Ranking minibinder variants against a barstar domain-containing protein

The target was a barstar (barnase inhibitor) domain-containing protein from Brucellaceae, or possibly one domain of it: MLPVYEIDCTGIENPDDLWRRYLSAVPAQDPESFGYTLDSFWDAVQWQGPGWPGECELVFRNTEALAQLKTRGGQPFLDAFRRLVADTDLVTIRLA

The starting design was a minibinder of 86 residues: HNIPPINVEGKTAAEIRNQLKEVLAAFKRIENLEIMQEYIDYYKEELKELENNPNLSKIEEAEKKTIKRLLLKMEKQYEKVKAAQQ

The predicted pose of the binder on its target:
């Protein structure tokens, strides 16, 4: 049975807060090298880069808090995040 | 078609990951199942050589891990393209 880590997004006002909560909730490998971006998170969960949580399920709760956030490229953060979760294999990601 | 070889000398684990991400991007542009299978077979042989070596360096362990990720993604893409042609 794979571990389940929950990340509560309530009250998040910027992407850095999301990644701080992520690193607090999971036993991430090499967290000091994590780049605090969606690209870095993608590298971690898809390619086992810094921030790799192990084989697990990640549950991001209350993701409506992320609705106003933008990526560094100016795209809606939540849309980019949803596209990422559709293409994972060893880490299952749910947005609630 | 040229299958890019993996050269780990002088590279970090991050550089290997970036190199293989580029390989996957190129692979996803291929629609010929026979050529796709050649890519998959090539990296399967690379992985087999790494798995048969009991004395892998730290960078070779990173290479092995990353090739395993690459192959999973290539097999997924192969099946996607195969299904689309049926």
């Amino acid at each position: 049975m794979l571990p389940v880590y929950e990340i509560d997004c309530t009250g998040i006002e910027n992407p850095d807060d999301l990644w701080r909560r992520y690193l607090s909730a999971v036993p991430a490998q090499d967290p000091e090298s994590f780049g605090y971006t969606l690209d870095s998170f993608w590298d971690a969960v898809q390619w086992q880069g810094p921030g790799w949580p192990g084989e697990c399920e990640l549950v991001f709760r209350n993701t409506e808090a992320l609705a106003q956030l933008k990526t560094r490229g100016g795209q809606p953060f939540l849309d980019a995040f949803r596209r990422l979760v559709a293409d994972t294999d060893l880490v299952t990601i749910r947005l609630a | 078609h040229n299958i890019p070889p993996i050269n780990v000398e002088g590279k970090t684990a991050a550089e290997i990951r970036n190199q293989l991400k580029e390989v996957l991007a190129a692979f996803k542009r291929i629609e010929n199942l026979e050529i796709m299978q050649e890519y998959i077979d090539y990296y399967k042989e690379e992985l087999k050589e790494l798995e048969n070596n009991p004395n892998l360096s730290k960078i070779e362990e990173a290479e092995k891990k990353t090739i395993k990720r690459l192959l999973l993604k290539m097999e997924k893409q192969y099946e996607k393209v195969k299904a689309a042609q049926q």

The site comprised the target's helical residues Asp43, Gln46 and Trp47 and two loop stretches, Gln48 to Pro50 and Asp87 to Leu90. From the binder's first helix, Arg17 and Lys21 formed salt bridges with Asp43 and, with Leu24, lay against Trp47. From its third helix, Thr66, Arg69, Leu70 and Lys73 also met Trp47, and Lys65 touched Gln48. Arg69 and Lys73 paired with Asp89, and Lys76 with Asp87.

All structures and outcomes here were computed, so statements about binding describe predicted interface quality, untested by experiment. Each variant carried binder mutations made on the incumbent, the best design up to that point.

For the p.Lys21Val and p.Lys65Leu variant, predicted affinity declined sharply. It could not be placed reliably on the target. Valine cannot replace Lys21's salt bridge to target Asp43, a plausible cost, though the lysine beside target Gln48 changed too.

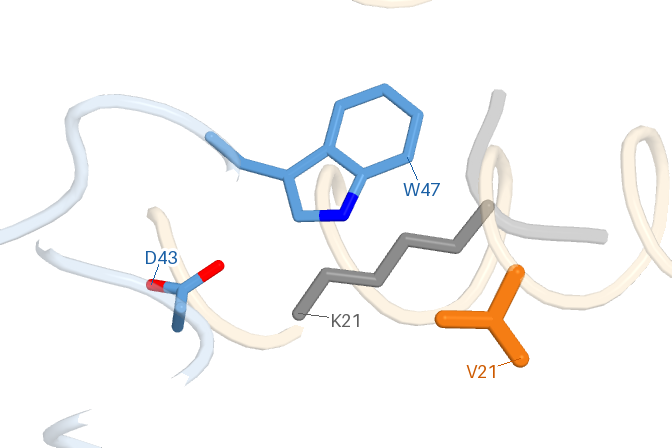
The p.Lys21Val site is overlaid on the earlier pose, with the old side chain gray, the new one orange, and target Asp43 and Trp47 blue. Throughout, dashed lines are the polar contacts of just the one model drawn; the description keeps to bonds found in a majority of the models.

Together, p.Arg17Gln, p.Leu24Tyr, p.Lys65Asp and p.Lys73Arg rendered the binder far less potent in predicted binding. No dependable complex emerged. Removing positive charges and adding a negative one may have suited this acidic site poorly, as may a bulky ring beside target Trp47.

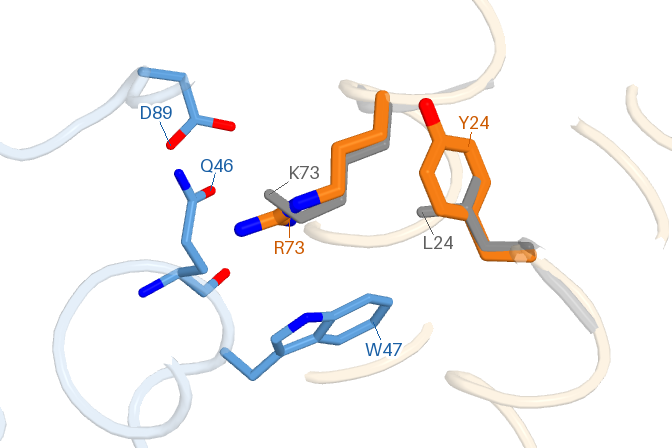
Mutations p.Lys73Arg and p.Leu24Tyr are overlaid on the earlier pose with target Gln46, Trp47 and Asp89.

According to the structural model, p.Lys21Trp with p.Leu72Thr greatly decreased binding. The binder's placement became uncertain. Leu72 had only grazed target Asp89, so exchanging Lys21's salt bridge for a large neutral ring seemed the likelier cause.

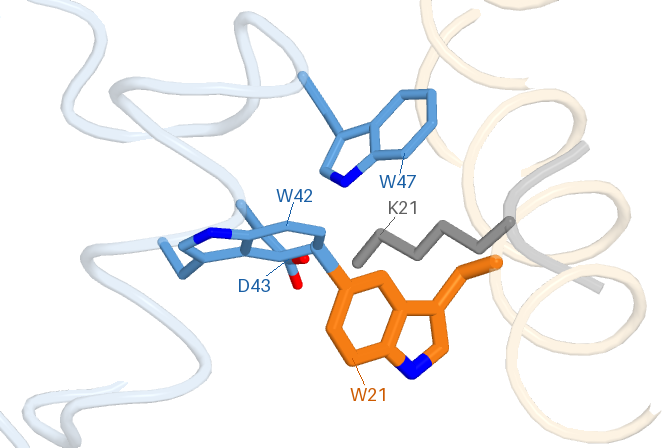
Mutation p.Lys21Trp appears with target Trp42, Asp43 and Trp47.

The p.Leu20His and p.Arg69Thr variant, also built from the starting design, was predicted to be much the stronger binder and became the incumbent. His20 rested against target Trp47, which leucine had hardly reached. Thr69 gave up arginine's contacts with target Asp89 and Leu90, kept Trp47 and hydrogen-bonded to Gln48. Elsewhere, binder Lys76 gained a salt bridge to Asp89, while Lys73 lost its hydrogen bond to Gln46. Neither mutation could be credited alone.

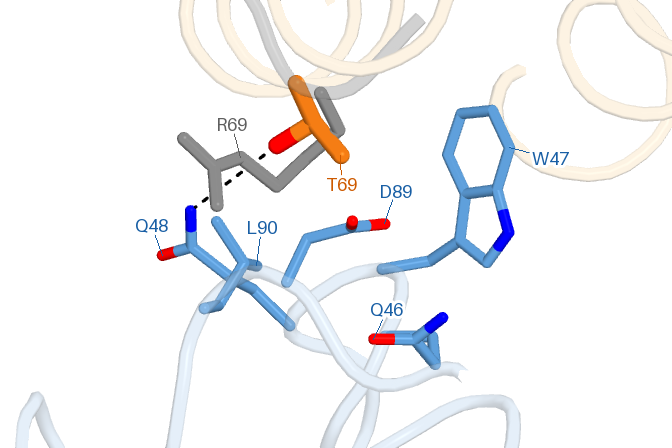
Mutation p.Arg69Thr appears with target Gln46, Trp47, Gln48, Asp89 and Leu90.

The combination of p.His20Met, p.Lys21Ile, p.Thr69Asn and p.Leu70Val was expected to leave the binder holding on far less tightly. Every replaced residue had touched target Trp47, and Lys21 had also paired with Asp43. Without a trustworthy structure, those effects could not be separated.

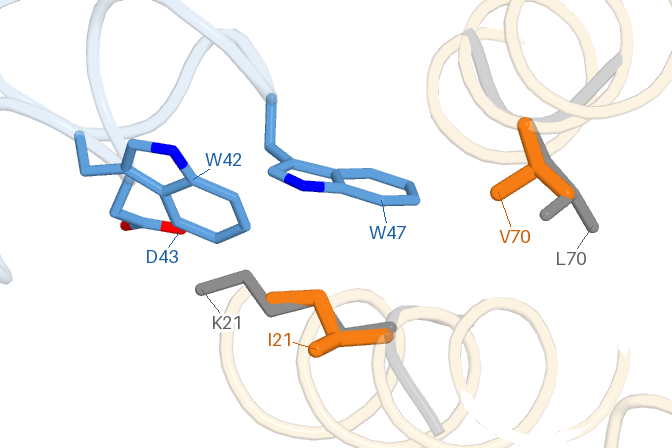
Mutations p.Lys21Ile and p.Leu70Val are overlaid on the earlier pose with target Trp42, Asp43 and Trp47.

Due to p.His20Ala, the modelled interaction was reinforced, and the mutation was kept. Alanine still touched target Trp47, and binder Lys73 gained contact with target Gln46. A methyl group apparently fitted beside the indole ring better than the larger, polar histidine.

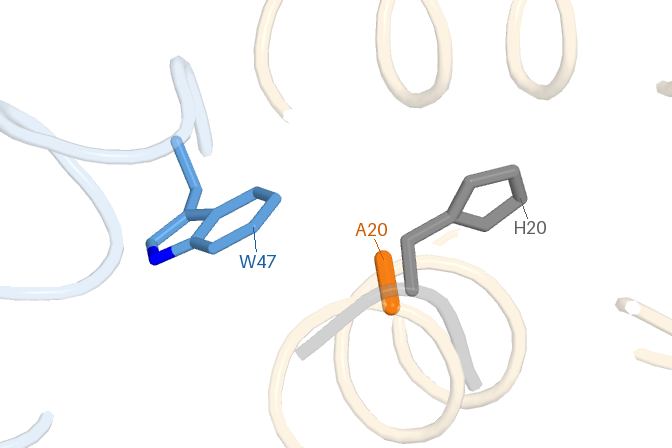
Mutation p.His20Ala is shown beside target Trp47.

For the p.Met36Lys, p.Lys58Glu, p.Glu63Tyr and p.Thr69Leu variant, computed affinity improved, and all four were carried forward. Only position 69 made steady target contact. Threonine had by then touched just Trp47, whereas leucine also reached Gln48 and Leu90. That wider hydrophobic coverage was a plausible explanation, although the other mutations may have contributed.

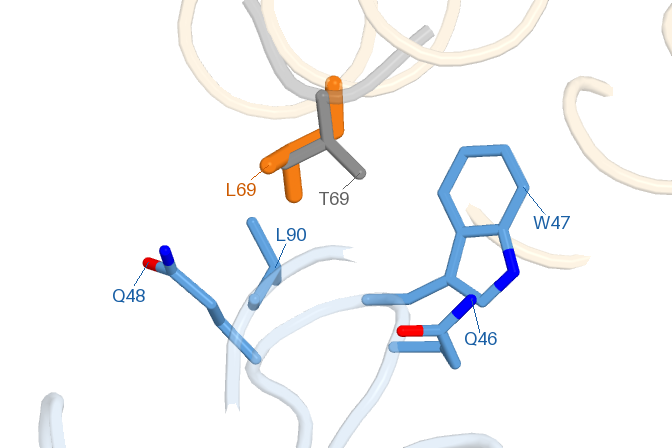
Mutation p.Thr69Leu appears with target Gln46, Trp47, Gln48 and Leu90.

Next, p.Ala20Ser rendered the binder less potent in predicted binding, so alanine stayed. Both residues touched target Trp47, leaving the contacts uninformative. Perhaps serine's hydroxyl was costly to shield from water against the ring.

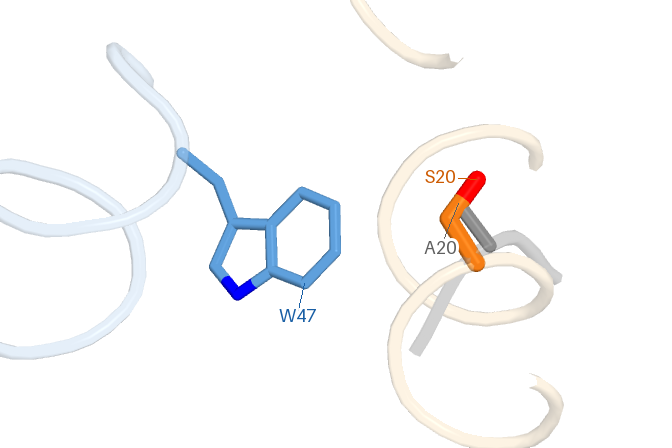
Mutation p.Ala20Ser is shown beside target Trp47.

In the structural model, p.Arg17Tyr, p.Leu24Ala, p.Leu69Arg and p.Leu70Tyr decreased binding severely. No convincing arrangement was found. The set removed an arginine paired with target Asp43 and replaced leucines around Trp47, probably disturbing both charge pairing and shape.

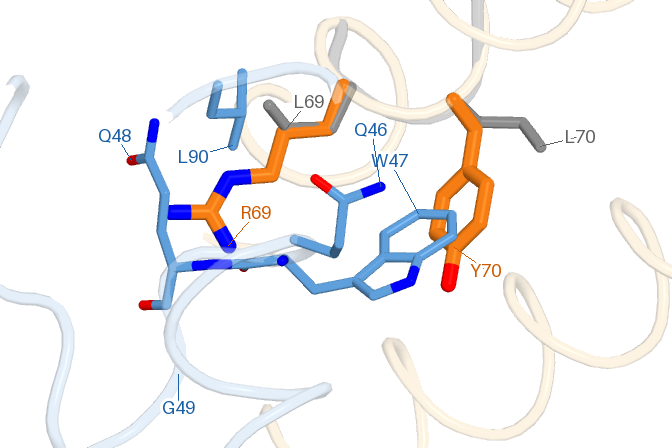
Mutations p.Leu69Arg and p.Leu70Tyr are overlaid on the earlier pose with target Gln46 through Gly49 and Leu90.

The p.Leu69Ile variant was predicted to bind neither more strongly nor more weakly than the incumbent, which retained leucine. Isoleucine reached the same target residues, Trp47, Gln48 and Leu90, suggesting that hydrophobic bulk mattered more here than branching.

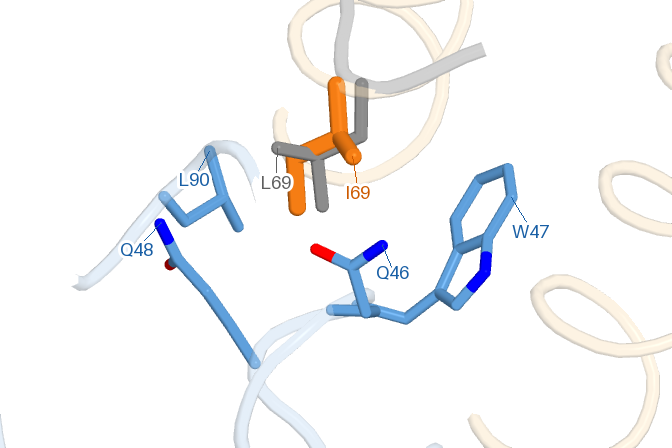
Mutation p.Leu69Ile appears with target Gln46, Trp47, Gln48 and Leu90.

With p.Asn18Ala and p.Thr66Ile, the binder was expected to hold the target much less tightly. Position 18 had no lasting target contact either way, while Ile66 only brushed target Trp47, against which threonine had rested. The larger side chain may have fitted poorly, but an indirect effect from position 18 remained possible.

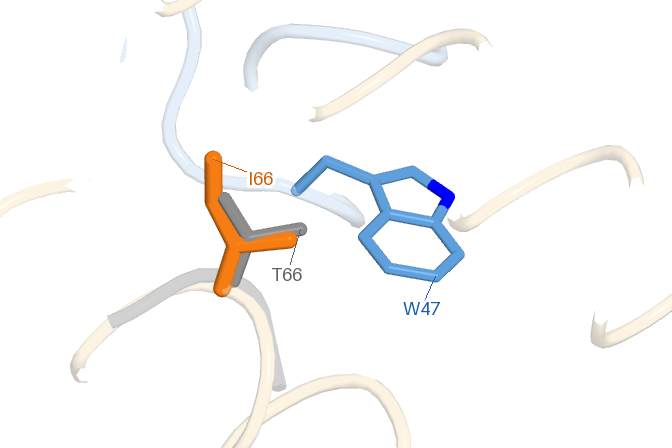
Mutation p.Thr66Ile is shown with target Trp47.

Owing to p.Lys21Val and p.Lys65Ser, the modelled interaction was badly undermined. Val21 touched target Trp42 and Trp47 but lacked the Asp43 salt bridge, and Ser65 lost hold of Gln48. Binder Arg17, Leu24 and Leu69 also lost packing against Asp43, Trp47 and Leu90, respectively. The interface appeared to loosen broadly, despite a new hydrogen bond from binder Lys73 to Gln46.

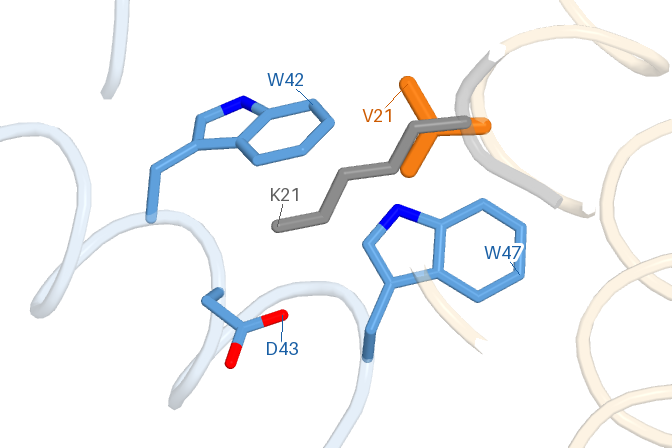
Mutation p.Lys21Val appears with target Trp42, Asp43 and Trp47.

For the p.Leu24Phe and p.Lys65Trp variant, predicted affinity fell steeply. The old residues had lain against target Trp47 and Gln48, respectively. Aromatic replacements may have crowded those spots, though no reliable structure was available to show it.

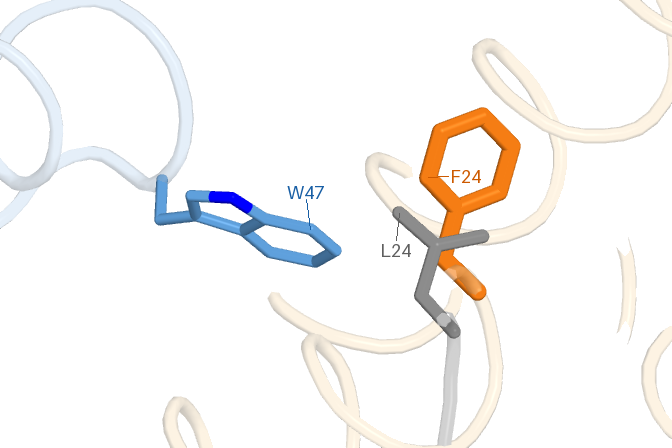
Mutation p.Leu24Phe is shown with target Trp47.

The pair p.Lys65Ser and p.Lys76His made the design a far less potent binder in the predictions. The contact with target Gln48 and Lys76's salt bridge to Asp89 disappeared, and binder Leu24 came away from Trp47. Serine and the mostly neutral histidine presumably lacked lysine's reach and charge.

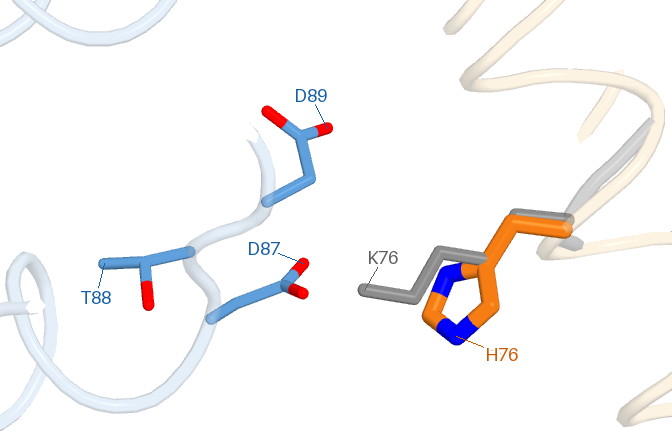
Mutation p.Lys76His appears with target Asp87, Thr88 and Asp89.

According to the model, p.Lys21Arg, p.Leu72Pro, p.Lys73Arg and p.Lys76Val greatly reduced binding. The bound arrangement was unresolved. The arginines preserved charge, but proline may have disrupted the third helix, and valine could not form a salt bridge with target Asp89.

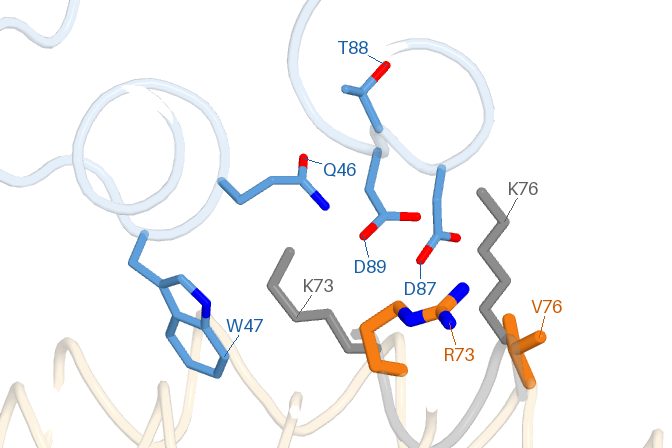
Mutations p.Lys73Arg and p.Lys76Val are overlaid on the earlier pose with target Gln46, Trp47 and Asp87 through Asp89.

Built from the same incumbent, the p.Leu24Lys variant was predicted to be by far the weaker binder. This mutation alone left the binder without a credible placement. Leucine had offered target Trp47 a nonpolar surface, where burying a charge was probably costly.

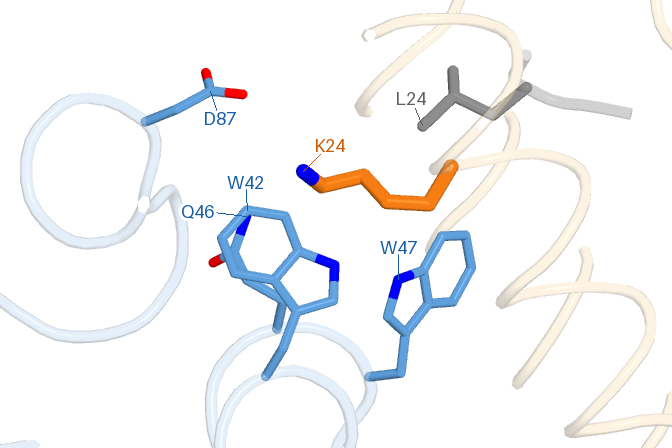
Mutation p.Leu24Lys is overlaid on the earlier pose with target Trp42, Gln46, Trp47 and Asp87.

Mutations p.Pro4Leu and p.Leu69Gly were expected to leave the binder much less tightly bound. Position 4, in a loop, had no steady target contact before or after. Glycine lost leucine's contacts with target Trp47, Gln48 and Leu90 and tends to destabilize helices, making it the likelier cause.

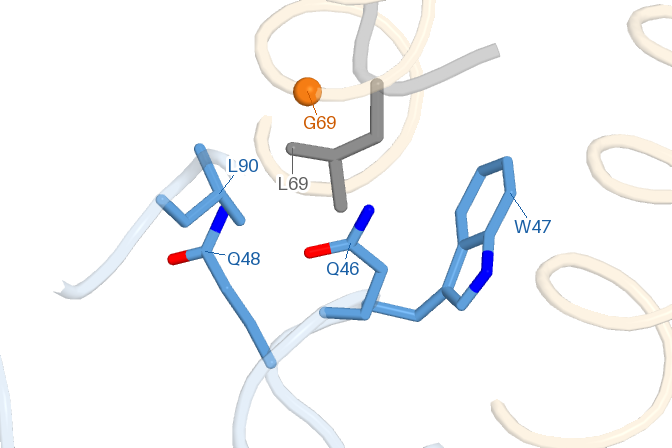
Mutation p.Leu69Gly appears with target Gln46, Trp47, Gln48 and Leu90.

The best design overall carried p.Leu20Ala, p.Met36Lys, p.Lys58Glu, p.Glu63Tyr and p.Arg69Leu relative to the start. It ranked far above that design, with a confidently predicted interface: HNIPPINVEGKTAAEIRNQAKEVLAAFKRIENLEIKQEYIDYYKEELKELENNPNLSEIEEAYKKTIKLLLLKMEKQYEKVKAAQQ

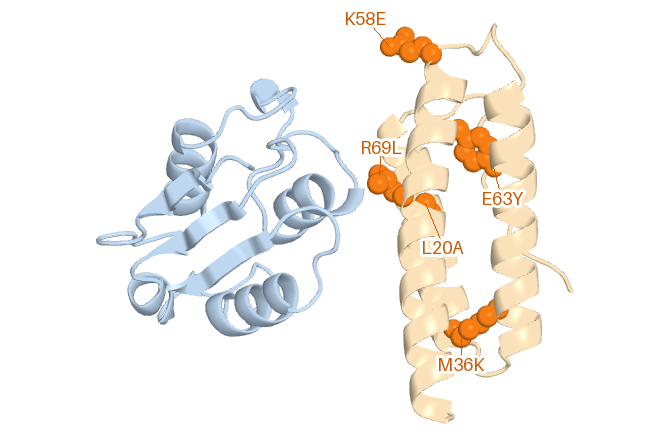
The final complex shows the target in pale blue and the binder in pale orange, with side chains differing from the start as orange spheres.

In sum, the predictions favored a close, largely nonpolar fit around target Trp47. On the binder, that meant a small alanine at 20, leucine at 24, and leucine or isoleucine at 69, extending to target Gln48 and Leu90. Thr66 and Leu70 completed the enclosure. Around it, the predictions favored long, positive side chains: Arg17 and Lys21 for target Asp43, Lys73 and Lys76 for Asp89, and Lys65 against Gln48, with Lys73 also hydrogen-bonding to the Gln46 backbone.

They disfavored polar residues at 20 relative to alanine, and lysine at 24. Less certainly, because these mutations came only in combinations, they argued against removing the charged rim, crowding Trp47 with large aromatics, enlarging Thr66, or putting proline or glycine in the third helix.